User: The target is a response regulatory domain-containing protein from Sphingobacteriaceae.

Target sequence: MSKRILIVEDDYDILCILTDLLNEEGYEVAGLNHTPSITESVWQHKPDLVMLDFLLPGVNGGELCRELKNNATTQPLPVIILSGYPRFIESLGDYGCDGFIAKPFNIDAVMHMVERCLSKRPVLA

Starting minibinder: SRPKLTRRELVEEVMAIIAERMAPHHAEIERVARPRGVMEGHRYANELFRELLKELLPEKERANQ

Co-folded model of the target and the binder:
């Protein structure tokens, strides 16, 4: 069974690029340009991994990640945050995300991050 | 001399050019972020990235292809 990825990204070009590249790698991708409830989106799409743009209209993706991590049902779900401001990630420790992808991104780095998160081996040393 | 680019190769090239074009703006992004908060730094960087992506990505690769 193919792994399922949910992407929330309000820029259609970025969403299309990521969707196509991940599909080519064998993943099933559901793409949303917004979500009124990340928990409902997860329930509806049943992903194995979530990618969240940090800048979403009306909400930051770090808070959506925190919401998923604070819910016992979704807490094990890997979450990757995308951001154009890489220094910010050094101050984001409280959101609990499993990974970070900078924009602009390196495609190999994206794929390696996704594979690492899906392996469910968040070894901290 | 360059062969026909695959979609992956085109995206890699576009992202590399964007990185080069954004690099001179790193100090401005931080200058915006300090007085107005981290979120404004994100907005500035994200808008610059999106504008460059629209400029560099061929039209046939955009808008839901």
């Amino acid at each position: 069974m193919s792994k399922r990825i949910l992407i929330v990204e309000d820029d259609y070009d970025i969403l299309c690029i990521l969707t196509d590249l991940l599909n080519e790698e064998g993943y099933e991708v559901a793409g949303l340009n917004h979500t009124p409830s990340i928990t409902e989106s997860v329930w509806q799409h049943k992903p194995d991994l979530v990618m969240l743009d940090f800048l979403l209209p009306g909400v930051n993706g770090g808070e959506l990640c925190r919401e998923l991590k604070n819910n016992a049902t979704t807490q094990p779900l890997p979450v990757i945050i995308l951001s154009g401001y890489p220094r910010f990630i050094e101050s984001l420790g409280d959101y609990g995300c499993d990974g970070f992808i900078a924009k602009p991104f390196n495609i190999d780095a994206v794929m390696h991050m996704v594979e690492r998160c899906l392996s469910k081996r968040p070894v901290l040393a | 001399s360059r062969p026909k680019l695959t979609r992956r190769e085109l995206v890699e090239e576009v992202m590399a050019i964007i990185a080069e074009r954004m690099a001179p703006h790193h100090a401005e992004i931080e200058r915006v972020a300090r007085p107005r908060g981290v979120m404004e730094g994100h907005r500035y960087a994200n808008e610059l990235f999106r504008e460059l992506l629209k400029e560099l990505l061929p039209e046939k690769e955009r808008a839901n292809q």

Model: Every structure and binding change here is a computational prediction, not an observation.

User: In the first trial, what happens to binding with the binder swap H42L?

Model: H42, on helix 2, touches target F54, L55, Y85 and F88 and hydrogen-bonds to S83. Predicted binding stays put, so the start remains the working design. Leucine gives up target L55 and S83 but reaches I89, perhaps trading a hydrogen bond evenly for nonpolar contact.

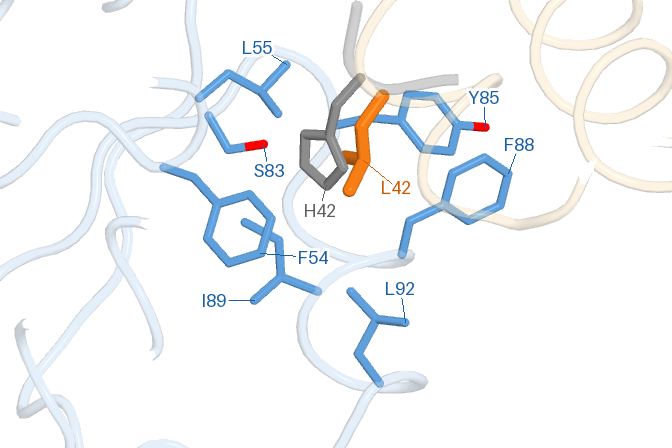
H42L near target F54, Y85, F88 and I89, with the old side chain gray, the new one orange and target residues blue. Throughout, dashed lines are the polar contacts of just the one model drawn; a bond that most other predictions lack is treated as absent in the text.

User: Would S1N with H42L make a stronger or weaker binder?

Model: Binder S1 sits in a loop without lasting target contact, while H42 faces the aromatic patch. The predicted result is comparable to before, and neither swap is kept. N1 also stays free and L42 packs as it did, so the asparagine seems to add nothing.

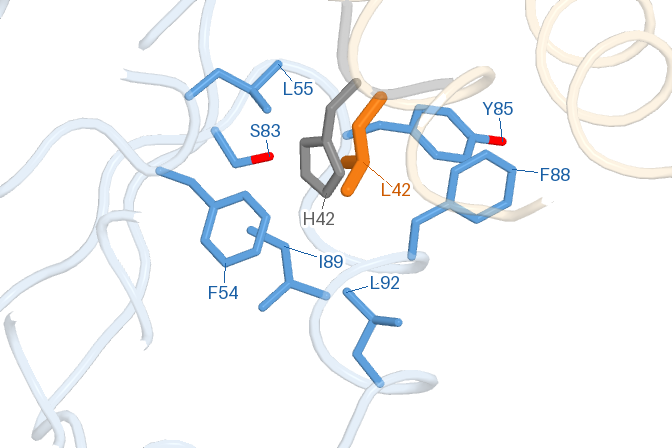
H42L among target F54, L55, Y85 and F88.

User: Does the A19L and F49Y variant gain or lose affinity?

Model: A19, on helix 1, grazes target P104; F49, on helix 2, lies against target I14, K103 and P104. The variant loses predicted affinity. L19 rests more fully on P104, and Y49 keeps the same neighbors. Burying tyrosine's hydroxyl may be costly, though either swap could be responsible.

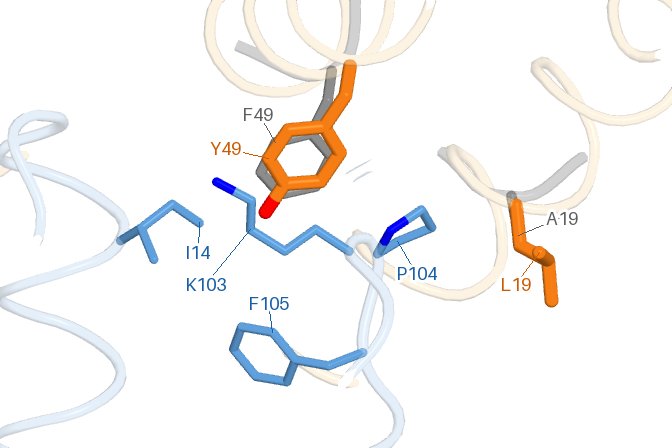
F49Y and A19L beside target I14, K103, P104 and F105.

User: Which way does affinity move with I17E and H42L?

Model: Binder I17, on helix 1, has no regular target partner; H42 lies in the aromatic patch. Predicted affinity moves upward, and both swaps enter the working design. L42 meets target F54, Y85, F88 and I89, while binder I29 and A33 pick up target F88, and binder V38 reaches target L92. Since H42L alone is neutral, I17E appears to matter in this pairing, but E17 stays off the target, so its contacts offer no explanation.

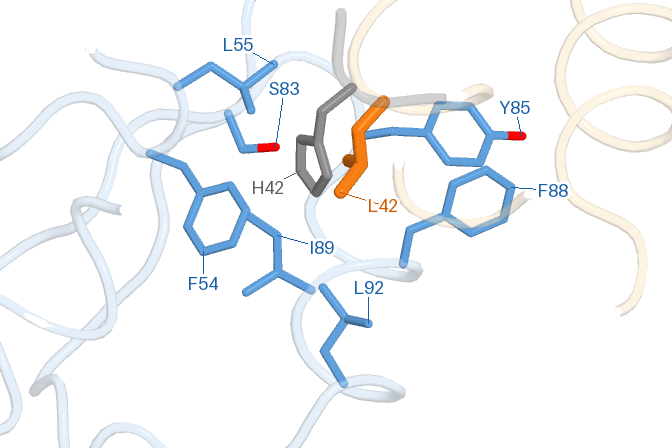
H42L with target F54, Y85, F88, I89 and L92.

User: What do M39I and F49Y do to binding?

Model: M39, on helix 2, touches target F54, and F49 sits by target I14, K103 and P104. Computed binding decreases sharply. Both replacements keep those partners, but binder M22 leaves target P104 and binder R50 loses salt bridges to target E9 and D53. The added hydroxyl or the branched isoleucine may disturb the fit.

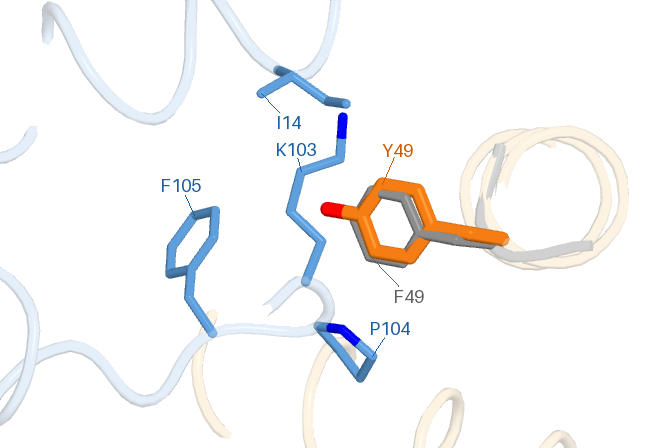
F49Y against target I14, K103 and P104.

User: Is the binder stronger or weaker with I18L and L57V?

Model: I18, on helix 1, contacts target P104; L57, on helix 2, contacts target D13. The prediction is much weaker. L18 still meets P104, but the shorter V57 no longer holds onto the target. Lost reach could explain it, as could the altered shape at 18.

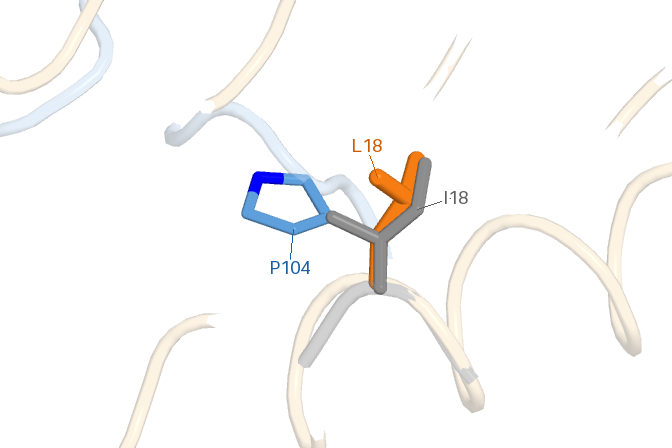
I18L next to target P104.

User: Is affinity gained or lost with R8L and F49W?

Model: R8, on helix 1, lies along target L21 and I107 and forms salt bridges with E25 and D108; F49 occupies the site by target I14. A great deal of predicted affinity is lost. L8 retains the nonpolar contacts but cannot pair with the acids, and W49 brings a larger ring to the same neighbors. Lost charge and crowding may both contribute.

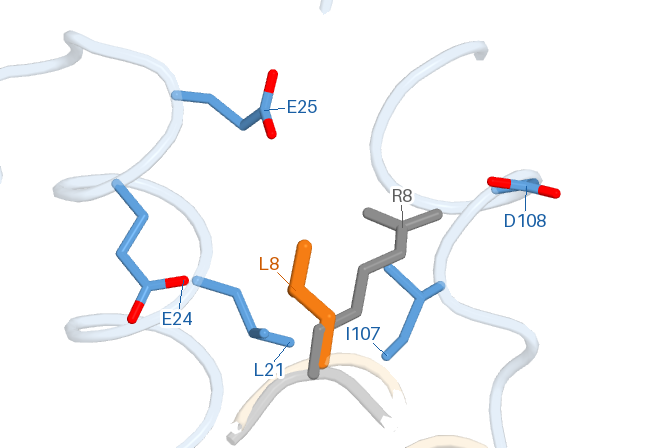
R8L near target L21, E25, I107 and D108.

User: Where does F49Q alone take affinity?

Model: F49 touches target I14, K103 and P104. Modelled affinity goes downward. Glutamine loses I14, and binder N46 drops its hydrogen bond to target K103. This isolated swap suggests that the site prefers a nonpolar ring to a flexible amide.

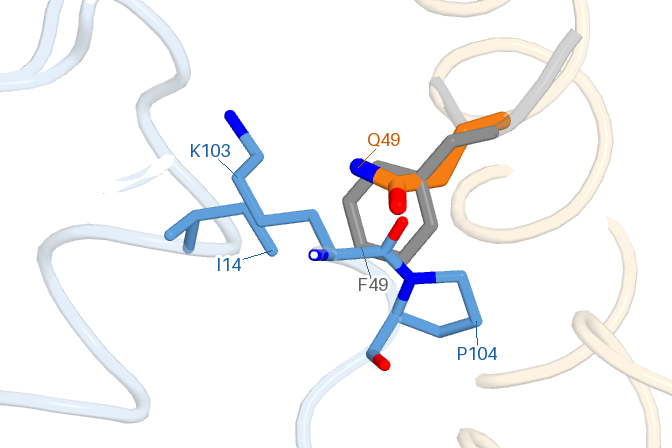
F49Q with target I14, K103 and P104.

User: How does binding respond to F49Y with L57Y?

Model: F49 has those same partners, and L57 leans on target D13. Predicted binding decreases greatly. Y49 keeps its neighbors, Y57 shifts to target I17, and binder N46 again loses its bond to target K103. Every variant with Y49 so far fares worse, which casts suspicion on the hydroxyl, although it never appears alone.

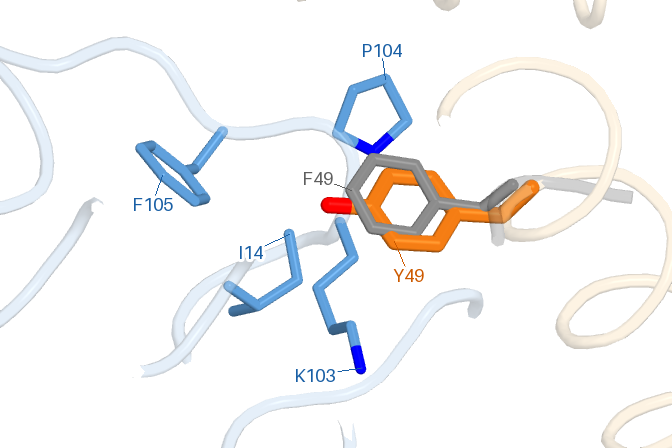
F49Y beside target I14, K103, P104 and F105.

User: Would you call the R50L variant stronger or weaker?

Model: R50, on helix 2, forms salt bridges with target E9, D10 and D53 but sits near the positive K103. The variant is predicted to be stronger and becomes the working design. L50 rests on target D11, and binder K54 now pairs with target D11 and D13. Relief of repulsion, together with these new pairings, plausibly outweighs the lost bridges.

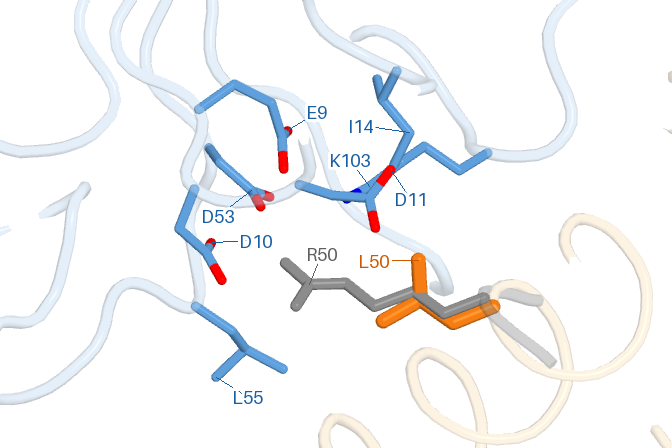
R50L among target E9, D10, D11, D53 and K103.

User: Does a design with V11M and M15V gain or lose affinity?

Model: Both lie on helix 1, V11 against target I17 and I107, and M15 against target P104 and F105. It loses heavily in the prediction. M11 exchanges I107 for target L21, while V15 keeps only F105. This nonpolar stretch seems sensitive to side-chain length, though the two effects cannot be separated.

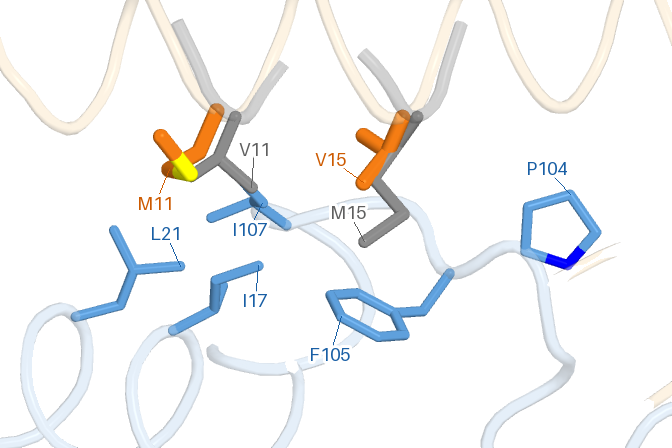
V11M and M15V near target I17, L21, P104, F105 and I107.

User: In which direction do V11L and I18Y move affinity?

Model: V11 contacts target I17 and I107, and I18 contacts target P104. Expected affinity moves far downward. The model cannot place this binder reliably, so its new contacts are unknown. Both replacements are larger, but crowding is only a guess.

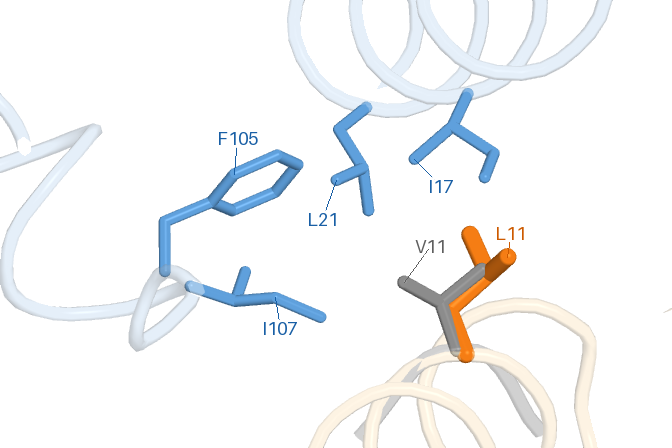
V11L with target I17, L21, F105 and I107.

User: What happens to binding after I29V and P35E?

Model: On helix 1, I29 touches target Y85 and F88, while P35 has no stable target contact. Predicted binding increases, and both swaps join the working design. V29 keeps both rings and E35 stays free. Binder H26 replaces binder E30 in hydrogen-bonding to target Y85, and E30 pairs with target R87. A smaller side chain at 29 or removal of a helical proline might let this segment settle better.

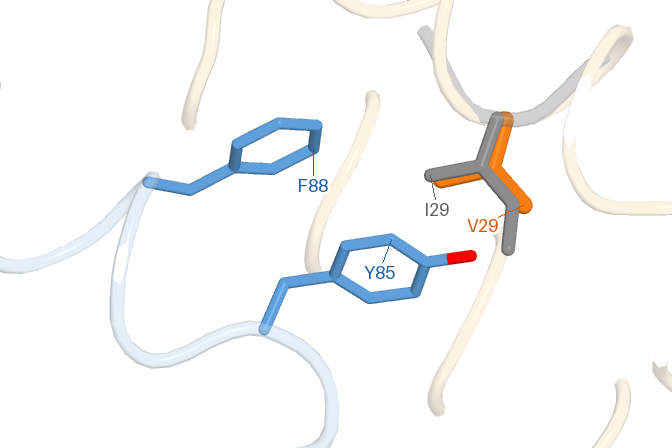
I29V against target Y85 and F88.

User: Do I18M and V29W give a stronger or weaker binder?

Model: I18 rests on target P104, and V29 on target Y85 and F88. The modelled binder is weaker. M18 retains P104, but W29 loses F88, and binder H26 no longer hydrogen-bonds to Y85. Tryptophan may be too bulky here, though a cost from M18 remains possible.

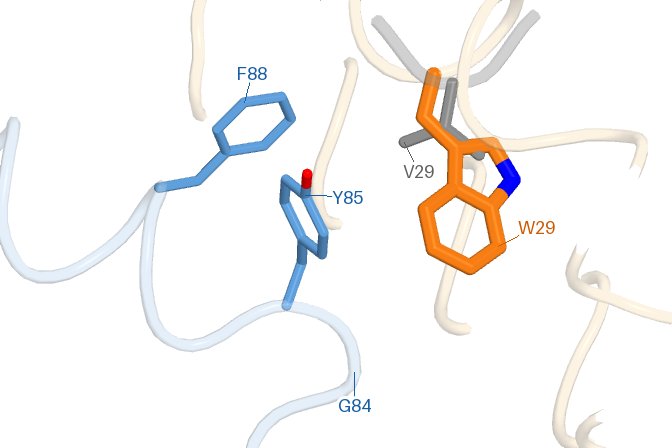
V29W near target G84, Y85 and F88.

User: With V38I and G41A, is there a gain or loss of affinity?

Model: On helix 2, V38 touches target F88 and L92, and G41 only brushes F88. Predicted affinity is conserved, so the working design stands. I38 keeps both partners and A41 makes fuller contact with F88. There seems to be room for the extra carbons but little reward.

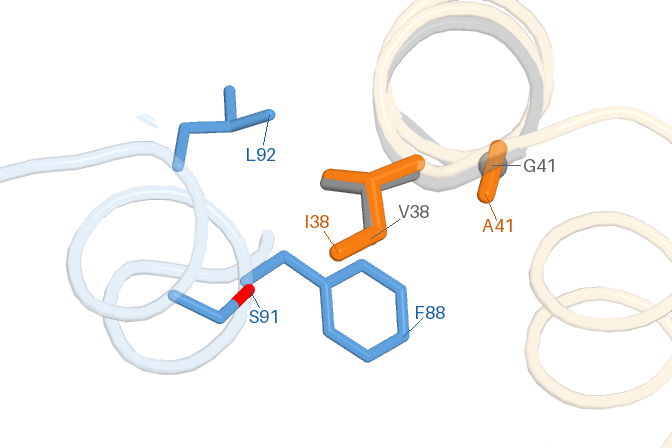
V38I and G41A beside target F88, S91 and L92.

User: Which way does affinity go with L42P and R43E?

Model: L42 nestles among target F54, Y85, F88 and I89; its helix neighbor R43 touches target L55. Computed affinity goes downward. P42 retains only F88, while E43 still meets L55. Proline likely sacrifices packing and strains the helix, but the charge reversal may also matter.

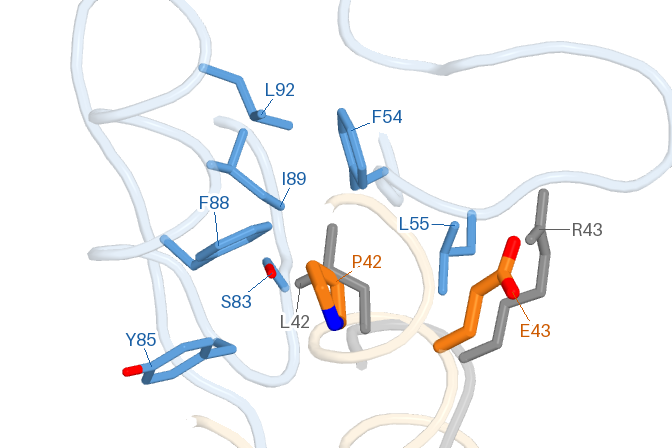
L42P and R43E with target F54, L55, Y85, F88 and I89.

User: What does H26Q do to binding?

Model: H26, on helix 1, lies against target Y85 and hydrogen-bonds to it. Predicted binding holds level, and the swap is not kept. Glutamine only skims target Y85 and R87, suggesting that the histidine's bond contributes little.

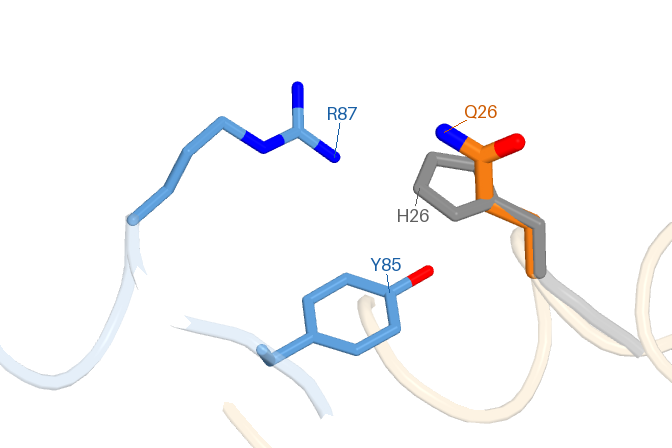
H26Q near target Y85 and R87.

User: Would A33N leave the binder stronger or weaker?

Model: A33, on helix 1, contacts target F88. The prediction is comparable to before, so alanine stays. Asparagine meets the same ring, and the position appears to tolerate a small polar group.

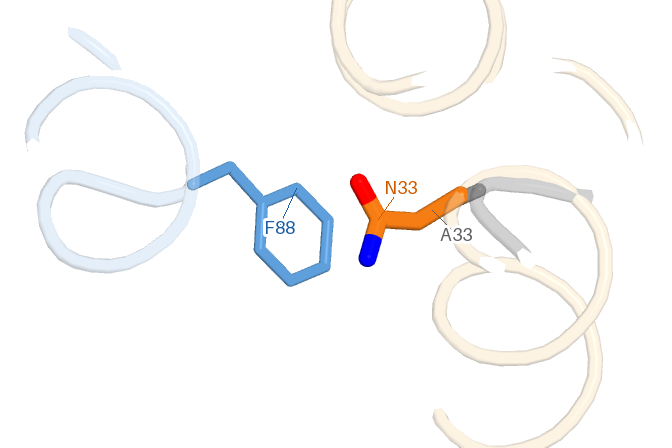
A33N next to target F88.

User: Which design is best overall?

Model: The one carrying I17E, I29V, P35E, H42L and R50L. It is predicted to bind far better than the start, with a confidently modelled interface.

Its sequence: SRPKLTRRELVEEVMAEIAERMAPHHAEVERVARERGVMEGLRYANELFLELLKELLPEKERANQ

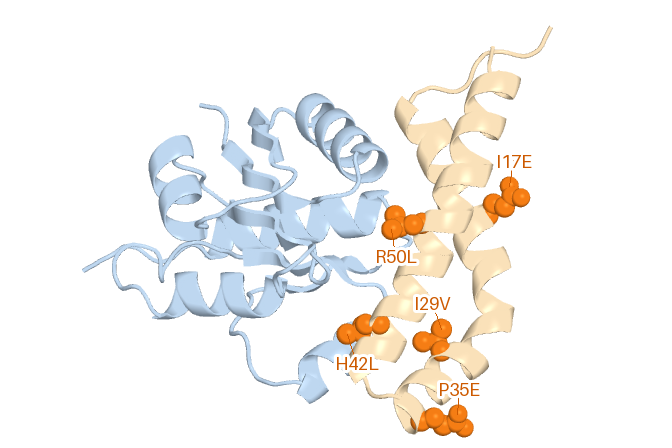
The final complex, with the target pale blue, the binder pale orange and side chains that differ from the start as orange spheres.

User: What does this target want from a binder?

Model: The predictions favor closely fitted nonpolar side chains flanked by complementary charges. On helix 1, V11, M15 and I18 cover target I17, I107, P104 and F105. On helix 2, phenylalanine at 49 fits target I14, K103 and P104, with binder N46 hydrogen-bonding to K103. The target's aromatic patch of F54, Y85 and F88 suits leucine at 42 and compact nonpolar residues at 29 and 38, although L42 and V29 improve the predictions only alongside the noncontacting E17 and E35.

Leucine is favored over arginine at binder position 50, near target K103. Positive charge sits better at binder R7, R8 and K54, which pair respectively with target D20, with E25 and D108, and with D11 and D13. Binder positions 26, 33, 38 and 41 accept the modest swaps tried.

The predictions argue directly against glutamine at 49. From paired swaps, where blame is less certain, they also discourage tyrosine or tryptophan at 49, tryptophan at 29, proline at 42, removing the charge at 8, and reshaping the side chains at 11, 15, 18 and 57.